User: The target is the DUF2635 domain-containing protein from Laribacter hongkongensis.

Target sequence: MKTILVIAAPGRVVPQLDLTRVITDAEAVEVPAHTWYLRHLRSGDLLPAEAGDKPAATQPATKRRKGA

Starting antibody Fv, numbered sequentially along each chain: VH: QVQLVQSGAEVKKPGSSVKVSCKASGGTLRNVEISWVRQAPGQGLEWMGGIIPIYDVINYAQKFQGRVTITADESTSTAYMELSSLRSEDTAVYYCARQRLGRRRGDPDIIWGQGTMVTVSS VL: DIQMTQSPSTLSASVGDRVTITCRASQSVDDDLAWYQQKPGKAPKLLIYKASSLQSGVPSRFSGSGSGTEFTLTISSLQPDDFATYYCQQDFSLPLTFGGGTKVEIK

Co-folded model of the target and the binder:
């Protein structure tokens, strides 16, 4: 199955198919082109992302590290 | 504004193929899904399949699997639907429709082409 | 496949009437339900998306409600321009499917 790169819309969290992981608005995730993710693209809960486009995942790594 | 302009009406013989084009004028095929929907005379709307060009993701309704081919050409902002092994039951108006994907907090921005009449007759 | 069942299939009404059209899905589509208006010889026109959101440029007399499996399109005061055929469509899962249509005719 082909894969697609997606990111959650601002303030949204979308479960991945395995239910142990989620897609957040902070990081783009590569997922299968499964009807579940396509549905969320149509509803607007997920946004398309491209390899050349850098969504929130291109933010400085310091946002990822909260500790000292 | 973006408009979808479809190719002209066609008259086809049974067993042949038809390829309908759908050009996005004033816009691109980025971040959209292009769907193909047909409507036989006096009948309802029937989804045939769709394509998401930036991902090259193509899906077909099971009824048309094996007879329909949907493609897109980003350089010309044009999507295509080809239906093969035509039968009289394939006589219909064929529409393309564009929905924007992942609207960053907005409506789906759906736009329909004007329709293409395909008549299949002996 | 999710079947979409519309009722009634035909509805006769007068200008000024309140019109209600129902759409039922064979399984839950959450709120991923759209309503379209179609006039003869024309492409469908989107009225309502996400079950209840009014598309830009659509008169406020149109409204949608419902979620899951049962949905309603309401025209609060029918106008001459509203005599048309109406379709619901789910975009929850593939294949995308339409209801059979409801033709609204002049009484």
């Amino acid at each position: 199955m082909k894969t697609i790169l997606v990111i959650a819309a601002p303030g949204r969290v979308v479960p991945q198919l395995d239910l142990t992981r989620v897609i957040t608005d902070a990081e783009a995730v590569e997922v299968p082109a499964h009807t579940w993710y396509l549905r969320h693209l149509r509803s607007g809960d997920l946004l398309p992302a491209e390899a050349g486009d850098k969504p929130a995942a291109t933010q400085p790594a310091t946002k990822r590290r909260k500790g000292a | 504004q973006v408009q979808l302009v479809q190719s002209g009406a066609e008259v086809k013989k049974p067993g042949s193929s038809v390829k309908v084009s759908c050009k996005a004028s004033g816009g691109t095929l980025r971040n959209v899904e292009i769907s193909w929907v047909r409507q036989a005379p006096g009948q309802g709307l029937e989804w045939m399949g769709g394509i998401i060009p930036i991902y090259d993701v193509i899906n077909y309704a099971q009824k048309f699997q094996g007879r329909v081919t949907i493609t897109a050409d980003e350089s010309t902002s044009t999507a295509y639907m080809e239906l093969s092994s035509l039968r009289s039951e394939d006589t219909a108006v064929y529409y393309c429709a564009r929905q924007r994907l992942g609207r960053r907090r907005g409506d789906p921005d759906i736009i329909w082409g004007q329709g293409t009449m395909v008549t299949v007759s002996s | 496949d999710i079947q979409m069942t519309q009722s009634p299939s035909t509805l006769s009404a007068s200008v000024g009437d309140r019109v209600t059209i129902t759409c039922r899905a064979s399984q839950s589509v959450d709120d991923d339900l759209a309503w379209y208006q179609q006039k003869p010889g024309k492409a469908p026109k989107l009225l309502i998306y996400k079950a209840s959101s009014l598309q830009s440029g659509v008169p406020s007399r149109f409204s949608g409600s419902g979620s899951g499996t049962e949905f309603t399109l309401t025209i609060s005061s029918l106008q001459p321009d509203d005599f048309a055929t109406y379709y619901c469509q789910q975009d929850f899962s593939l294949p995308l499917t339409f209801g059979g249509g409801t033709k609204v005719e002049i009484k």

All structures and effects discussed here are computed, not measured by experiment.

Say whether VH L101M/G102R raises predicted binding.

Reply: It doesn't; it lowers predicted binding sharply. In the starting design, VH L101 in CDR-H3 rests against target L41 and R42, while VH G102 forms a backbone-to-backbone hydrogen bond with target L41. The variant cannot be placed reliably on the target, so its contacts are unknown. An arginine may crowd that close backbone approach, but neither mutation is tested alone. The starting design remains the template.

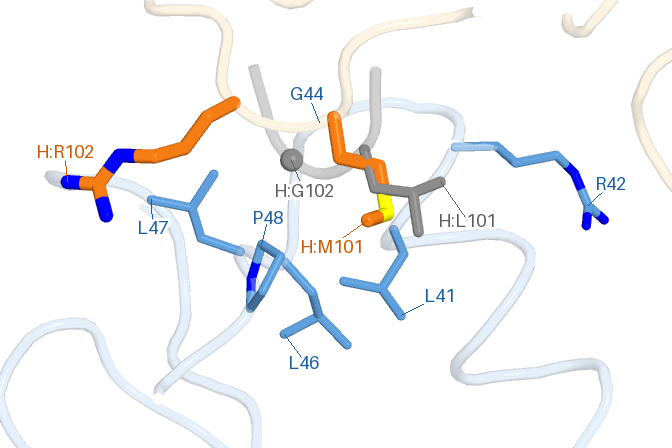
VH L101M/G102R near target L41 and R42, with old side chains in gray, new ones in orange and target residues in blue. Only one of the repeated predictions is pictured each time, with dashes for its possible hydrogen bonds; a bond that most other predictions lack is treated as absent in the text.

User: Is VH R105G predicted to improve on the template?

Reply: Yes, it is a predicted improvement, and it becomes the template. Neither arginine nor glycine at this CDR-H3 position keeps a stable contact with the target, so direct contacts don't explain the gain. Removing a positive charge near an arginine-rich surface, or freeing the loop to bend, might contribute.

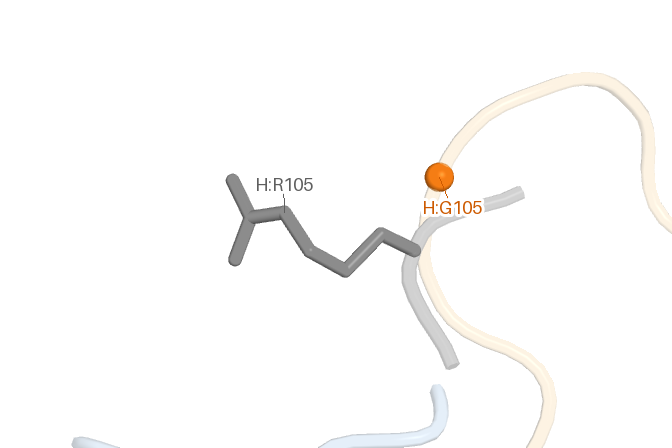
VH R105G, with the old binder overlaid on the new pose and no target residue close enough to draw.

User: Does VH D107K help or hurt?

Reply: It hurts predicted binding, so the aspartate stays. Neither residue engages the target consistently. Nearby, VH R104 loses its packing against target G44, though it also escapes the like charge of target R12. The charge reversal may unsettle CDR-H3 indirectly.

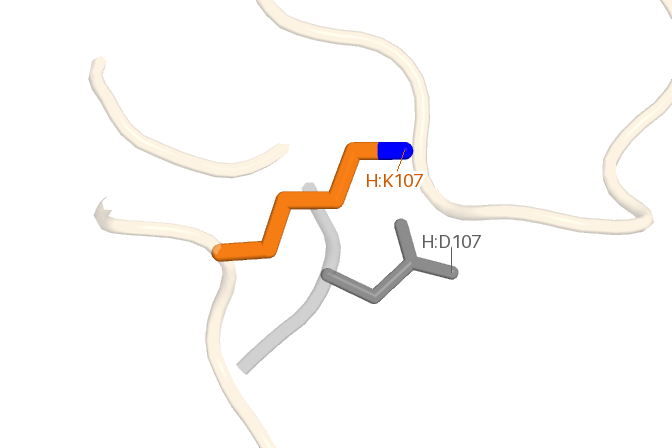
VH D107K, with no target residue within drawing range.

User: Would VH N31E bind less well than the template?

Reply: No, it is expected to bind about as well, and it is not kept. Both asparagine and glutamate at this CDR-H1 position lie against target P48, which suggests that the contact tolerates extra length and a negative charge.

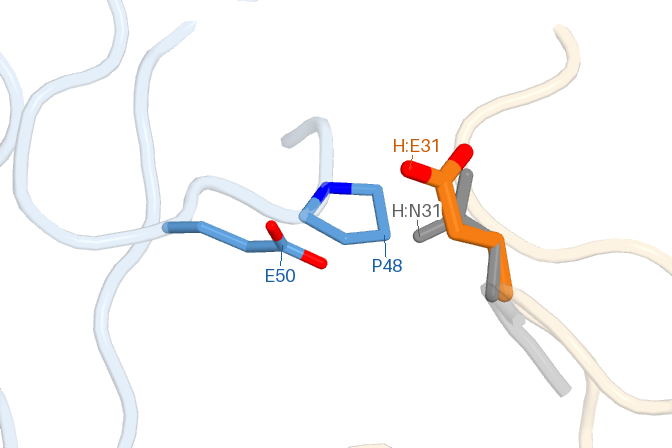
VH N31E beside target P48 and E50.

User: Say whether VL F92Y raises binding.

Reply: It doesn't; predicted binding is flat, and the phenylalanine stays. Either ring in CDR-L3 packs against target R39. Aromatic faces generally pair well with arginine, and the added hydroxyl appears to offer nothing more.

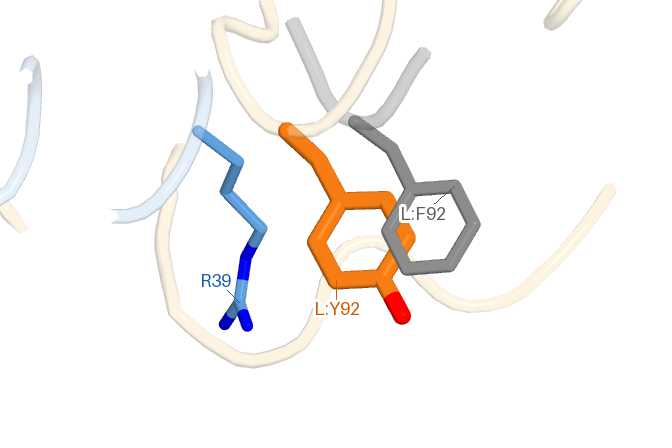
VL F92Y beside target R39.

User: Is VH V57A an improvement on the template?

Reply: No, it is a predicted step backward. VH V57 in CDR-H2 sits against target A33, whereas alanine only grazes target K2, I4 and A33. VH I54 also loses its packing on target P48, and VH Q99 its hydrogen bond to the target R42 backbone, although VH G106 gains a backbone bond with target S43. Alanine seems too small for this spot, and the valine stays.

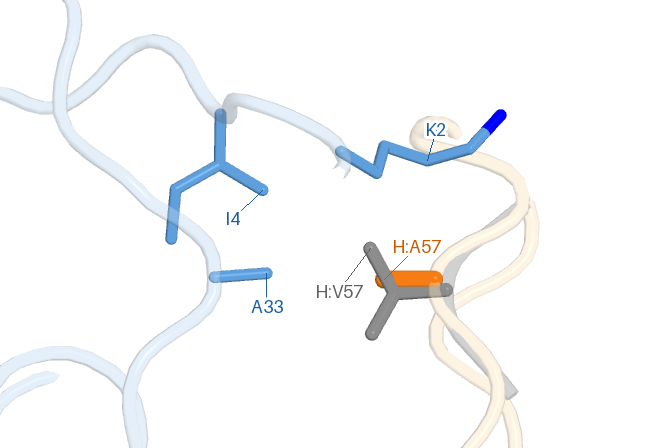
VH V57A among target K2, I4 and A33.

User: Does VH I58T/VL S93G help or hurt?

Reply: It helps in the predictions, and both mutations join the template. VH position 58 in CDR-H2 has no lasting target contact before or after. In CDR-L3, VL S93 packs against target T35, which glycine only brushes.

Elsewhere, VH G106 gains a backbone hydrogen bond with target S43, and VL D91 settles against target R42 as VH Q99 lets go of it. VH R104 also moves away from the like charge of target R12. The loops may be seating more favorably, but neither mutation can be credited alone.

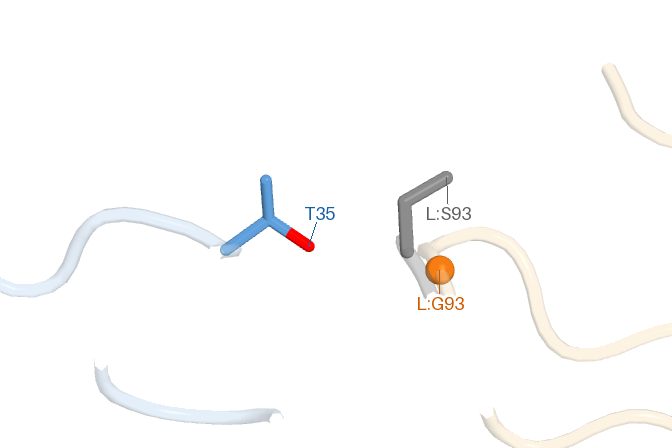
VL S93G beside target T35.

User: Would VH Y55R bind less well than the template?

Reply: Yes, it is predicted to bind far less well, and it is dropped. VH Y55 in CDR-H2 covers target I4, L5 and P48 and hydrogen-bonds to the L5 backbone. Arginine retains packing only on target I4, while bonding to the target T3 backbone and forming a salt bridge with target E30. Other contacts go too, including VH I54 with target P48 and VH G106 with target S43. A new charge pair apparently cannot replace a ring on these nonpolar strand residues.

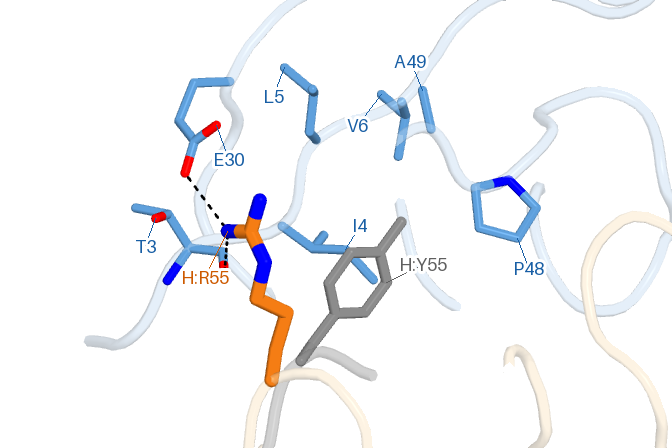
VH Y55R with target T3, I4, L5, E30 and P48.

User: Say whether VL L94V raises binding.

Reply: It doesn't; computed binding is about level, so the template is unchanged. Leucine at this CDR-L3 position lightly touches target T35, L38 and R42, and valine skims just T35 and R42. VL L96 gains packing against target R42, without an evident net benefit.

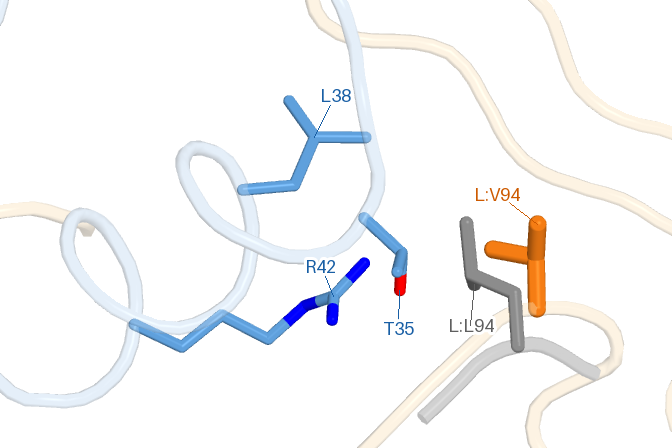
VL L94V near target T35, L38 and R42.

User: Is VL D30E predicted to improve on the template?

Reply: No, the two are predicted to be roughly equal, and the aspartate stays. Both acids form a salt bridge from CDR-L1 to target R39, whose flexible side chain probably accommodates either length.

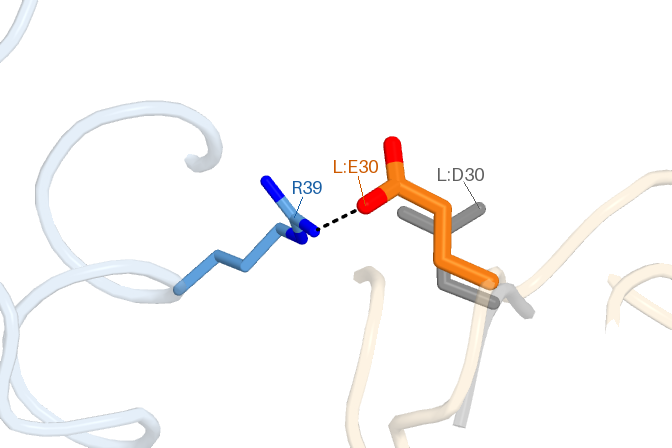
VL D30E beside target R39.

User: Does VL L96G help or hurt?

Reply: It hurts modelled binding and is not kept. VL L96 in CDR-L3 makes glancing contact with target R42, which glycine loses. VH Q99 returns to target R42, and VH R104 again approaches the like charge of target R12. The leucine may support the surrounding loops more than its light contact suggests.

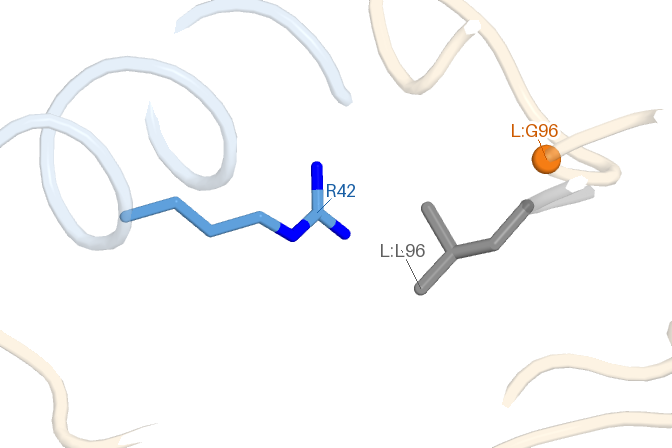
VL L96G near target R42.

User: Would VH V57N/VL G93T bind less well than the template?

Reply: Yes, less well by prediction, so neither mutation is carried forward. VH V57 packs against target K2 and A33, whereas asparagine only skims target A33 and L38. VL T93 turns glycine's faint contact with target T35 into a hydrogen bond. Lost valine packing would fit the VH V57A result, but the threonine could also contribute to the decline.

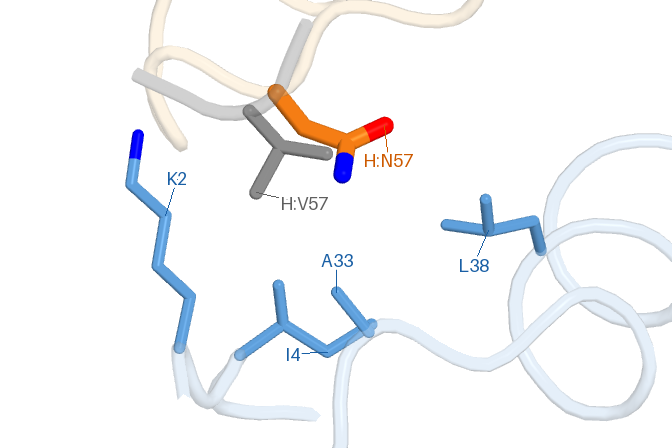
VH V57N among target K2, I4, A33 and L38.

User: Say whether VH V57W raises binding.

Reply: It doesn't; predicted binding falls steeply, and the valine stays. Tryptophan keeps the packing against target K2 and A33 and also reaches target L38. However, VH D56 loses its salt bridge with target K2, VH G106 loses its bond with target S43, and VH R104 nears target R12. The bulky ring seems to gain contact at its neighbors' expense.

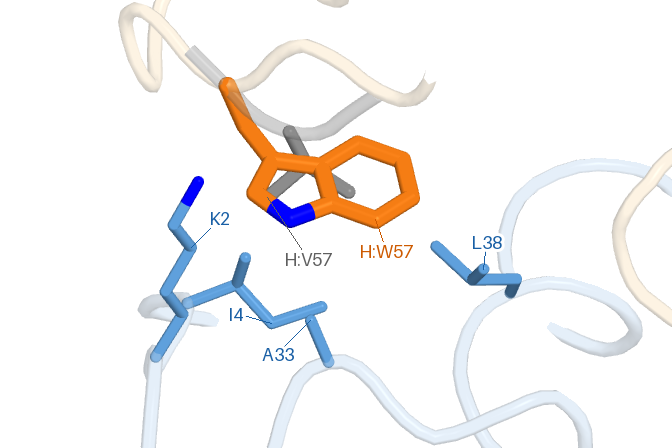
VH V57W among target K2, I4, A33 and L38.

User: Is VL L94T an improvement on the template?

Reply: Yes, it is a predicted improvement, and it enters the template. Leucine grazes target T35, L38 and R42, and threonine only T35 and R42. VL L96 gains packing against target R42, while VH Y55 loses its packing on target L5. Valine gives the same VL contacts without improving, so contacts don't explain the difference. A small polar side chain may simply suit these polar neighbors better.

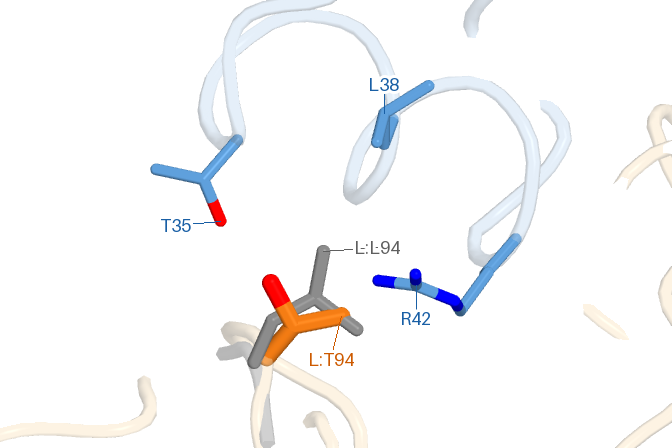
VL L94T near target T35, L38 and R42.

User: Does VH G106R/VL F92K help or hurt?

Reply: It hurts predicted binding, and the template stands. In CDR-H3, VH R106 trades glycine's backbone bond with target S43 for a salt bridge with target D45, and it lies near the positive target R12. VL K92 still packs against target R39, but puts a like charge where the ring was. VH Q99 regains its contacts with target R42. Repulsion and the lost backbone bond are plausible causes, though the two mutations' effects cannot be separated.

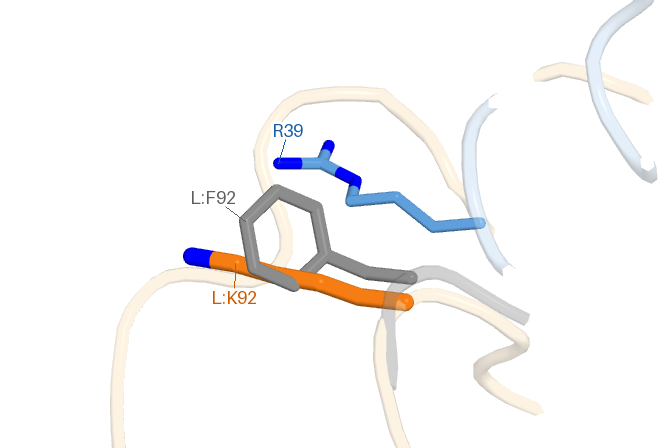
VL F92K beside target R39.

User: Which design comes out best, and what does this target want from a binder?

Reply: The best carries VH I58T/R105G and VL S93G/L94T. It is predicted to bind far better than the starting design, with a confidently modelled interface.

Final sequence: VH: QVQLVQSGAEVKKPGSSVKVSCKASGGTLRNVEISWVRQAPGQGLEWMGGIIPIYDVTNYAQKFQGRVTITADESTSTAYMELSSLRSEDTAVYYCARQRLGRRGGDPDIIWGQGTMVTVSS VL: DIQMTQSPSTLSASVGDRVTITCRASQSVDDDLAWYQQKPGKAPKLLIYKASSLQSGVPSRFSGSGSGTEFTLTISSLQPDDFATYYCQQDFGTPLTFGGGTKVEIK

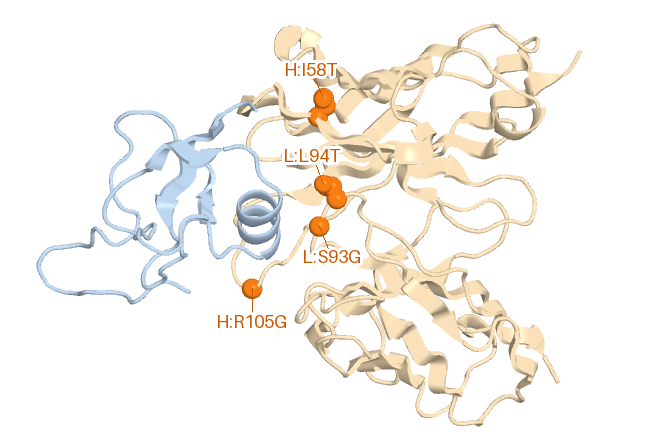
The whole final complex, with the target in pale blue, the binder in pale orange and the side chains that differ from the start as orange spheres.

The predictions favor acidic and nonpolar partners for the target's helical arginines. Target R39 pairs with VL D30 and D32 and lies against VL F92; glutamate at VL 30 or tyrosine at VL 92 serves about equally. Target R42 pairs with VH E33 and is flanked by VH L101, VL D91 and VL L96. VH G102 and G106 supply backbone hydrogen bonds to target L41 and S43.

On the neighboring surface, they favor the ring of VH Y55 over target I4 and P48, and a medium-sized nonpolar residue, valine, at VH 57. Salt bridges from VH D56 to target K2 and VH R30 to target E50 border this patch, though no variant tests those residues directly.

The predicted gains come from smaller residues at positions with little or no direct contact. The predictions disfavor shrinking or greatly enlarging VH V57, swapping VH Y55 for arginine, and removing the VL L96 side chain. They also argue against added positive charge, since every variant that introduces arginine or lysine fares worse, even when it gains a salt bridge.